The starting design is a 125-residue nanobody set against a ribbon-helix-helix domain-containing protein from Alphaproteobacteria. Nothing here is measured in a lab: every structure and every outcome is a computed prediction.

The target: MMCRILTRREHDRFLKVTRSIRIAGHSTSIRLEAAFWETLDDMATVEGVPRARLIEQLHYEAVERHGVATSLASMLRTVCLLYQQEKIRAAPSTAEAGLIRN

The starting nanobody, numbered sequentially along its chain: EVQLLESGGGLVQPGGSLRLSCAASGRTDGINVMGWFRQAPGKGREFVATIRWLFGRTYYGDSVKGRFTISRDNSKNTAYLQMNSLRAEDTAVYYCAAQTVGSRDTTSPSVFAYWGQGTQVTVSS

A model of the two together, with the target as the first chain:
Amino acid sequence: MMCRILTRREHDRFLKVTRSIRIAGHSTSIRLEAAFWETLDDMATVEGVPRARLIEQLHYEAVERHGVATSLASMLRTVCLLYQQEKIRAAPSTAEAGLIRN
Amino acid sequence: EVQLLESGGGLVQPGGSLRLSCAASGRTDGINVMGWFRQAPGKGREFVATIRWLFGRTYYGDSVKGRFTISRDNSKNTAYLQMNSLRAEDTAVYYCAAQTVGSRDTTSPSVFAYWGQGTQVTVSS
């Protein structure tokens, strides 16, 4: 069975996109696959802040909690993955068997 | 899974103060919003206050604005609700709630996946 993730409908999400973002007063060039930029945009919209502010804050939180990251792009990809995983866990279908009465 | 442990409830006289705490444990790295809802007997859960974790933005119900202050301590994964100038109508079970999924809505109970067991706050002479 062909993997749905690699179908033609998803190919644009693998395209790499480079954006310049100012972090801590420095212009930084970040190259991520389009799917990650989509996730960062969703996160920024939820927080009600510009994407650059979100990325800046994520950078500071990562440094504070885990020390200096070796790659901003790697950290952002990981954050995007964790964010999407939490969305799946919180979705009604994911929680249906345990319809958690929080 | 996220577990929420509430504390700080009790009996207090009108005009008095209480401070509620809600400590999150488990997989807390995905928490986006924490806050408090309250439920008086025979009523639904009422929005009290919420705080966005990453930027610290706060939101308050109209009935508590100016009297209650929500805050957070990221190092302890804990939210605090300082309740001042308490009134009889503040008597309720106060529930801590957490949202781990991205939602613009921070005030509807339906967008919160995790809930504490509740702590009683009673304001009476």

The nanobody sits on a mostly helical surface. In CDR2, Arg52 hydrogen-bonds to the backbone of target Val46, Leu54 leans on target Gln57 and Glu61, and Phe55 nestles among target Glu47, Val49, Arg53, Leu54 and Gln57. In CDR3, Val101 meets target Lys87 and Ala90, and Arg104 rests on target Thr45. CDR1's Arg27 forms a salt bridge with target Glu86. Each mutant is compared with the working design, the best so far.

What happens with R52V in CDR2 and A113E in CDR3? The mutant ranks worse, and cannot be placed reliably on the target. Valine lacks the side-chain hydrogen bond that Arg52 offers target Val46, a plausible cause, though the new charge at 113, previously out of contact, may also matter.

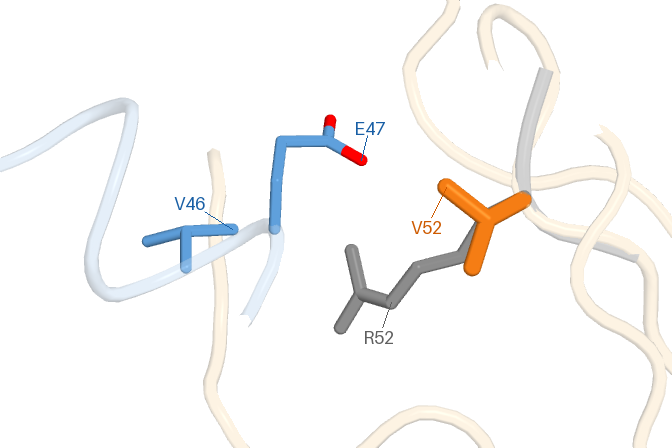
R52V laid onto the earlier pose by target Val46 and Glu47, with the old side chain gray, the new one orange and target residues blue. Throughout, dashed lines are the polar contacts of just the one model drawn; a bond that most other predictions lack is treated as absent in the text.

How about W53R in CDR2? Predicted affinity rises. Trp53 has no lasting contact, whereas the arginine forms a salt bridge with target Glu61, apparently outweighing the nearby positive charge of target Arg65. The pose shifts, moving binder Arg27 away from target Arg89 and binder Leu54 off target Gln57. W53R joins the working design.

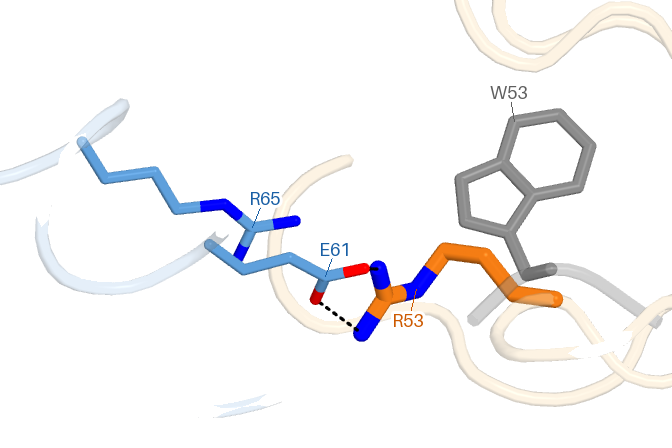
W53R with target Glu61 and Arg65.

What do R52L and R57Y do together in CDR2? This mutant ranks far lower, with no dependable pose. In the working design, Arg52 now pairs with target Glu47, and Arg57 hydrogen-bonds to the backbone of target Val46. Two uncharged replacements probably suit this acidic spot poorly, but their effects cannot be separated.

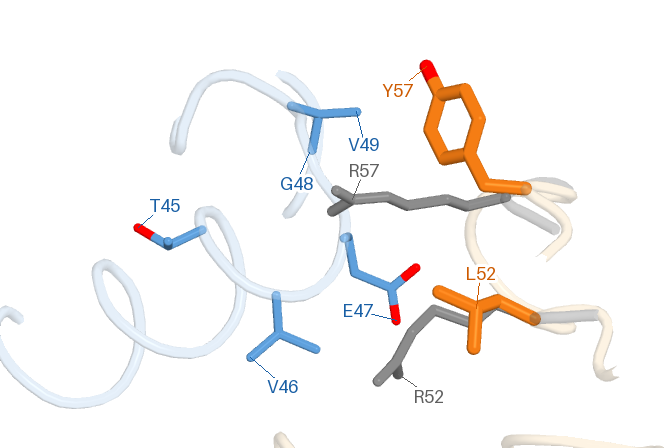
R57Y and R52L laid onto the earlier pose, with target Thr45, Val46, Glu47, Gly48 and Val49.

And F55L, on its own? Predicted affinity falls sharply, and the pose becomes uncertain. The Phe55 ring lies between target Val49, Leu54 and the long side chains of Glu47, Arg53 and Gln57. Leucine is also hydrophobic, so the site seems to need the ring's size and flat shape.

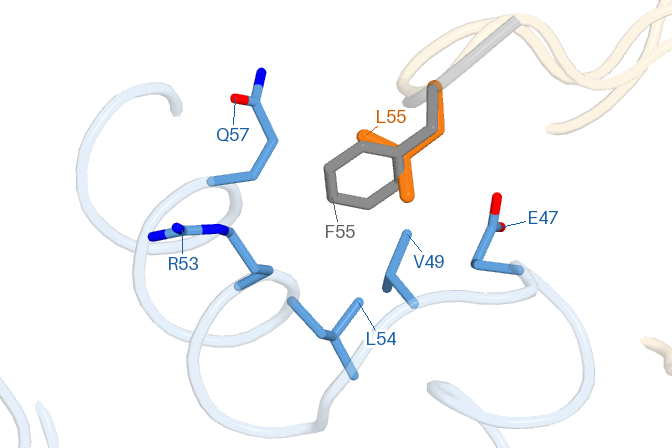
F55L laid onto the earlier pose, with target Glu47, Val49, Arg53, Leu54 and Gln57.

What comes of two aromatics, L54Y and V101W? The pair ranks worse. Binder Leu54 lies against target Glu47 and Val101 against target Glu86, but the mutant has no trustworthy placement. Added bulk may crowd either site.

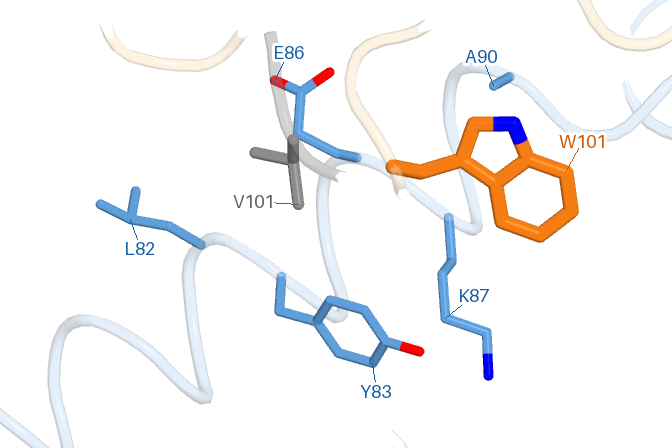
V101W with target Leu82, Tyr83, Glu86, Lys87 and Ala90.

Next, what of N32D in CDR1 with S110G in CDR3? The mutant ranks higher, and both swaps are kept. Neither old residue has a steady contact, nor does Gly110, and Asp32 lands near the like charge of target Glu47. Binder Leu54 regains target Gln57 and Arg57 reaches target Gly48, while Arg52 loses its salt bridge. These contacts don't clearly explain the gain.

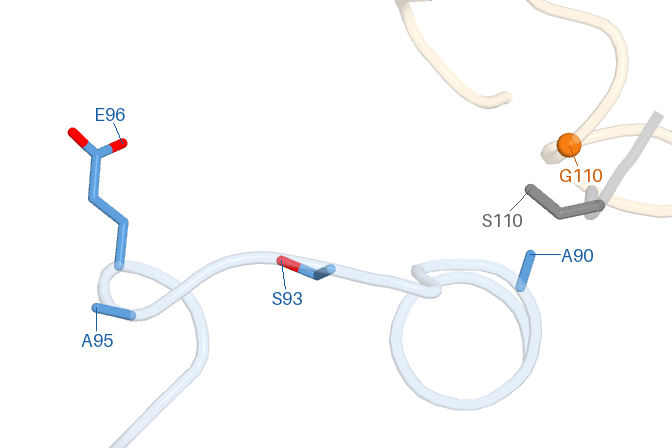
S110G with target Ala90, Ser93, Ala95 and Glu96.

How do V101I and R104T fare in CDR3? Predicted affinity falls. In the working design, Arg104 forms a salt bridge with target Asp42 and lies on Val46; threonine only grazes Val46. Ile101 keeps target Glu86 but trades Lys87 and Ala90 for Tyr83. Either change could be responsible.

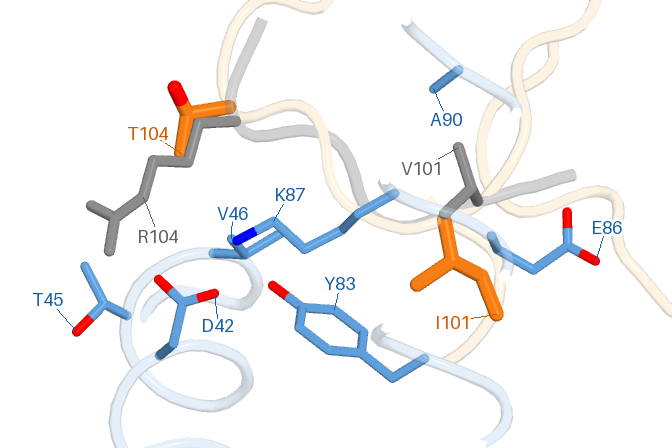
V101I and R104T with target Asp42, Thr45, Val46, Tyr83, Glu86, Lys87 and Ala90.

What about V101I alone? The ranking stays about level, so valine remains. Isoleucine, one carbon larger, touches target Leu82 instead of Glu86, Lys87 and Ala90. That points to R104T as the costly half of the previous pair.

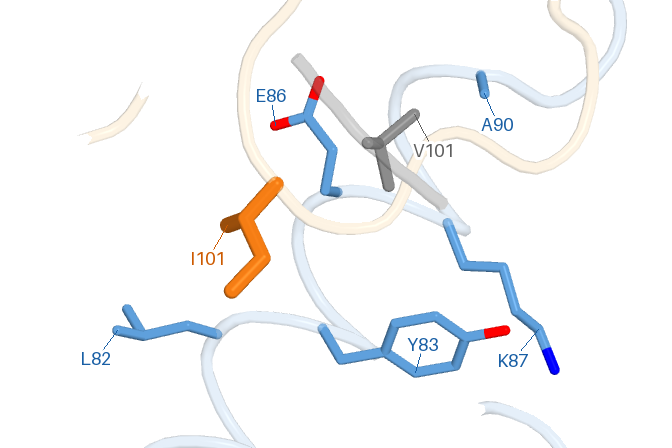
V101I with target Leu82, Tyr83, Glu86, Lys87 and Ala90.

Where do F55H and R104K leave the design? It ranks far worse, without a convincing pose. Histidine puts a smaller, polar ring in Phe55's hydrophobic seat, while lysine keeps Arg104's charge but has less reach toward target Asp42. The earlier F55L result makes position 55 a suspect, without clearing the lysine.

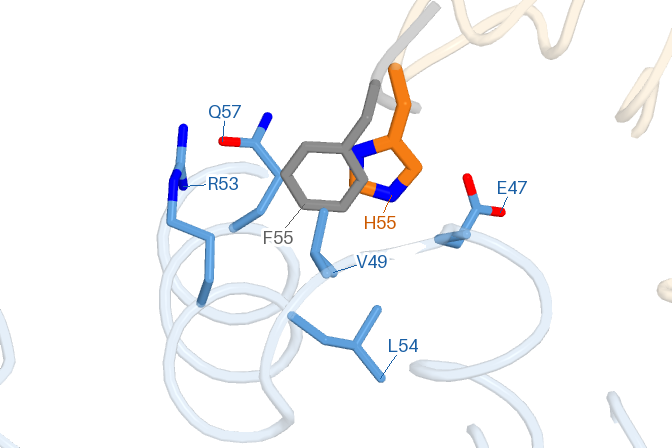
F55H laid onto the earlier pose, with target Glu47, Val49, Arg53, Leu54 and Gln57.

What follows from T100P and R104S in CDR3? The mutant ranks lower. Thr100 brushes target Glu86 and Arg104 engages Asp42 and Val46, but neither replacement keeps a steady contact. The lost salt bridge is a likely cost, and proline may also constrain the loop.

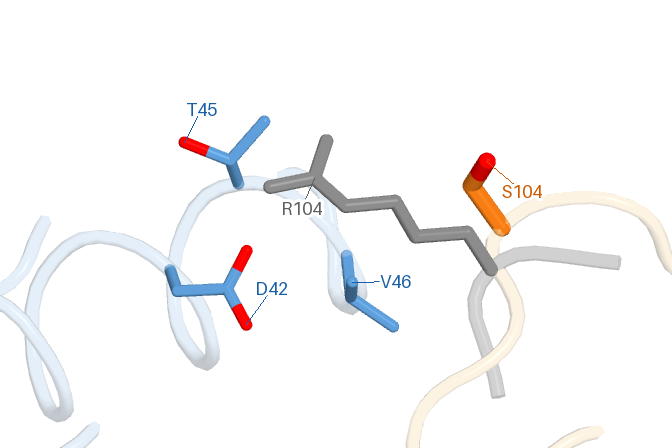
R104S with target Asp42, Thr45 and Val46.

What does R104T do by itself? Predicted affinity falls. The pose shifts and threonine still rests against target Val46, but the salt bridge to Asp42 is gone. A short, neutral side chain seems unable to stand in for arginine here.

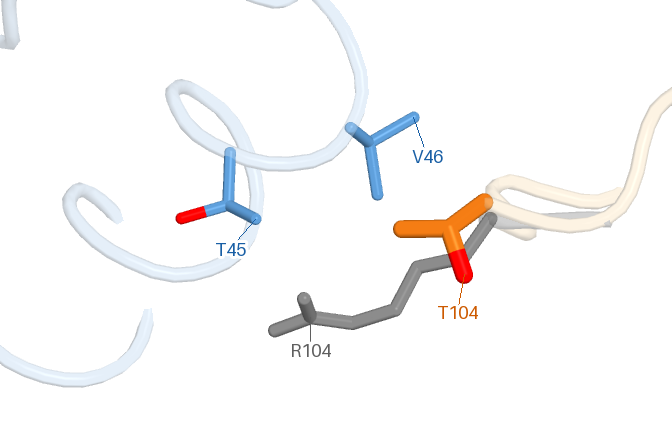
R104T with target Thr45 and Val46, the old binder laid onto the new pose.

How do the neighboring swaps V101W and G102V turn out? Predicted affinity is little changed, and neither is kept. Trp101 holds target Glu86 but gives up Lys87 and Ala90. Val102 makes fuller contact with target Tyr83, which glycine only skims, so gains and losses may cancel.

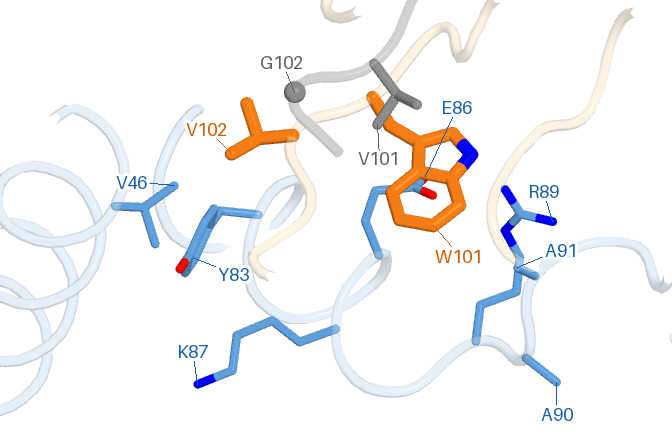
V101W and G102V with target Val46, Tyr83, Glu86, Lys87, Arg89, Ala90 and Ala91.

What about the polar pair L54K and V101T? This one ranks worse. Lys54 keeps target Gln57 and gains a salt bridge to Glu61, but loses leucine's contact with Glu47. Of valine's partners, Thr101 retains only target Ala90. Lost packing may outweigh both the new bridge and binder Asp32's move away from target Glu47.

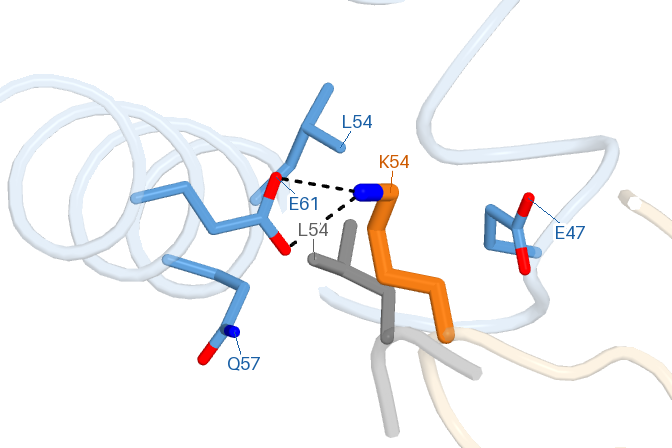
L54K with target Glu47, Leu54, Gln57 and Glu61.

And F55T with T100I? The ranking drops steeply, and no reliable pose emerges. Thr100 has only a glancing contact with target Glu86 to lose, whereas a small threonine at 55 would probably leave much of the ring's seat empty.

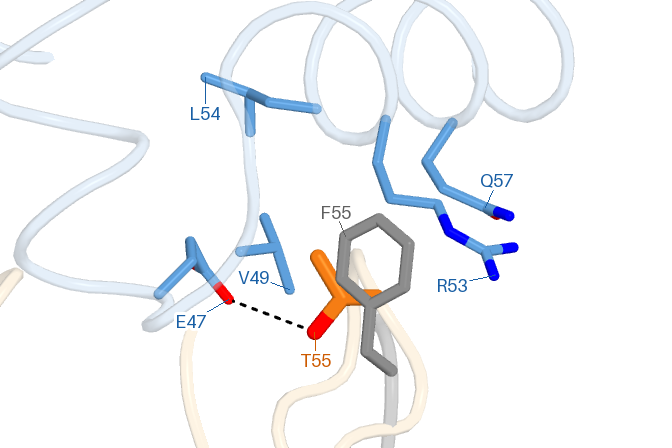
F55T with target Glu47, Val49, Arg53, Leu54 and Gln57.

How does the single swap R52I fare? Predicted affinity falls a long way, leaving the placement in doubt. Arg52's only steady contact at this stage is with target Val46, which hardly explains so large an effect. Its length, or its positive charge near target Glu47, may be what valine, leucine and isoleucine all lack.

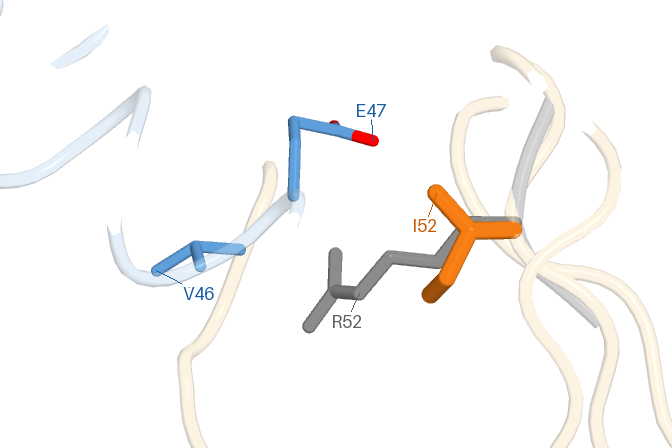
R52I laid onto the earlier pose, with target Val46 and Glu47.

What happens with D29N in CDR1 and L54V in CDR2? The mutant ranks far lower and finds no settled pose. Asparagine removes a negative charge that just reaches target Arg65, and valine may be too short for leucine's contacts with target Glu47 and Gln57. Either could contribute.

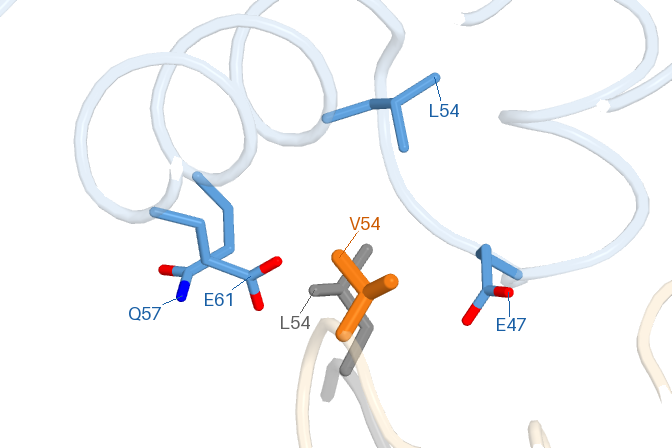
L54V with target Glu47, Leu54, Gln57 and Glu61.

What do Q99G and V101I do together in CDR3? Predicted affinity rises sharply, and both enter the working design. Position 99 has no steady contact before or after, but Ile101 now lies against target Met43, Tyr83 and Glu86, leaving Lys87 and Ala90. Binder Thr100 gains a hydrogen bond to target Glu86 and Arg52 recovers its salt bridge with Glu47, while binder Leu54 loses target Gln57. Since V101I alone changes little, glycine matters here, perhaps by letting the loop seat the isoleucine better.

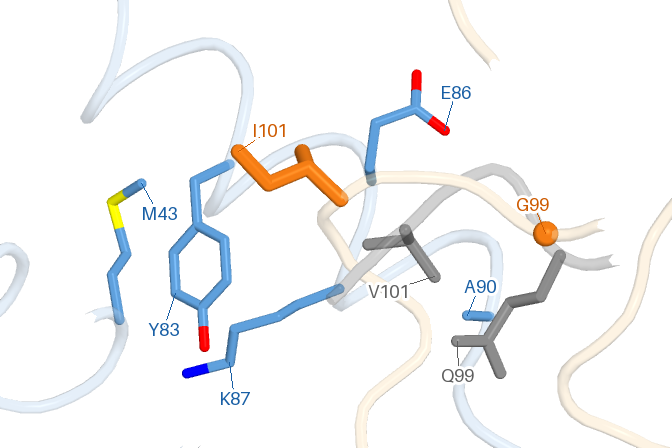
V101I and Q99G with target Met43, Tyr83, Glu86, Lys87 and Ala90.

And what of F55Y with G102R? The mutant ranks far worse, and its pose is unreliable. Tyrosine adds a hydroxyl to the closely surrounded Phe55 ring. Arginine adds bulk and charge where Gly102 skims target Tyr83, Glu86, Lys87 and Ala90. Crowding at either position could explain it.

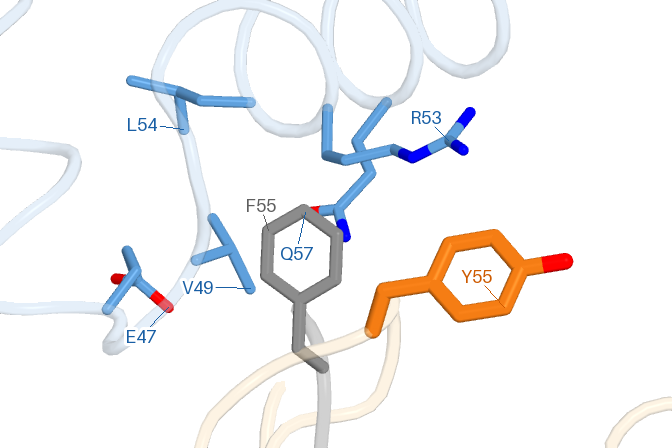
F55Y with target Glu47, Val49, Arg53, Leu54 and Gln57.

The best design overall carries N32D, W53R, Q99G, V101I and S110G. It ranks far better than the start, with a confidently predicted interface.

Its sequence: EVQLLESGGGLVQPGGSLRLSCAASGRTDGIDVMGWFRQAPGKGREFVATIRRLFGRTYYGDSVKGRFTISRDNSKNTAYLQMNSLRAEDTAVYYCAAGTIGSRDTTSPGVFAYWGQGTQVTVSS

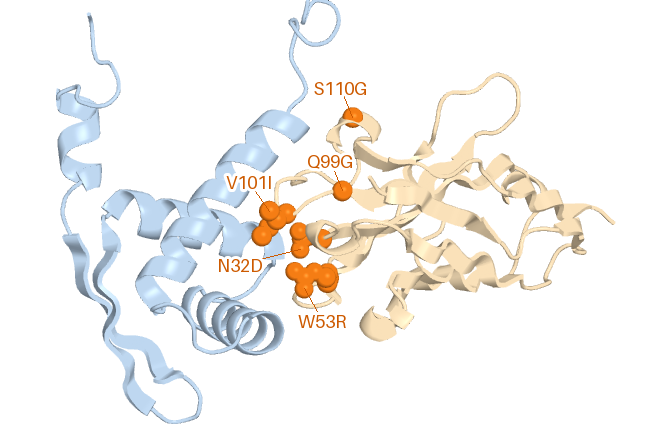
The final complex, target pale blue and binder pale orange, with side chains that differ from the start as orange spheres.

For this target, the predictions favor a phenylalanine surrounded by well-placed arginines. Binder Phe55 fills the site formed by target Glu47, Val49, Arg53, Leu54 and Gln57, and every mutant that replaces it ranks far lower, though only leucine is tested alone. Arginines at binder positions 52, 53 and 104 pair with target Glu47, Glu61 and Asp42 respectively. Binder Arg57 hydrogen-bonds to the backbone of target Thr45 and Val46, and Arg104 also to target Tyr83.

In CDR3, the favored arrangement is Gly99 for likely flexibility, Thr100 as a hydrogen-bond partner for target Glu86, and a hydrophobic Ile101 against target Met43 and Tyr83. Leucine looks the safest choice at binder position 54, although its replacements all come with other swaps. The predictions argue against aliphatic side chains at 52, short neutral ones at 104, and giving up the phenylalanine at 55.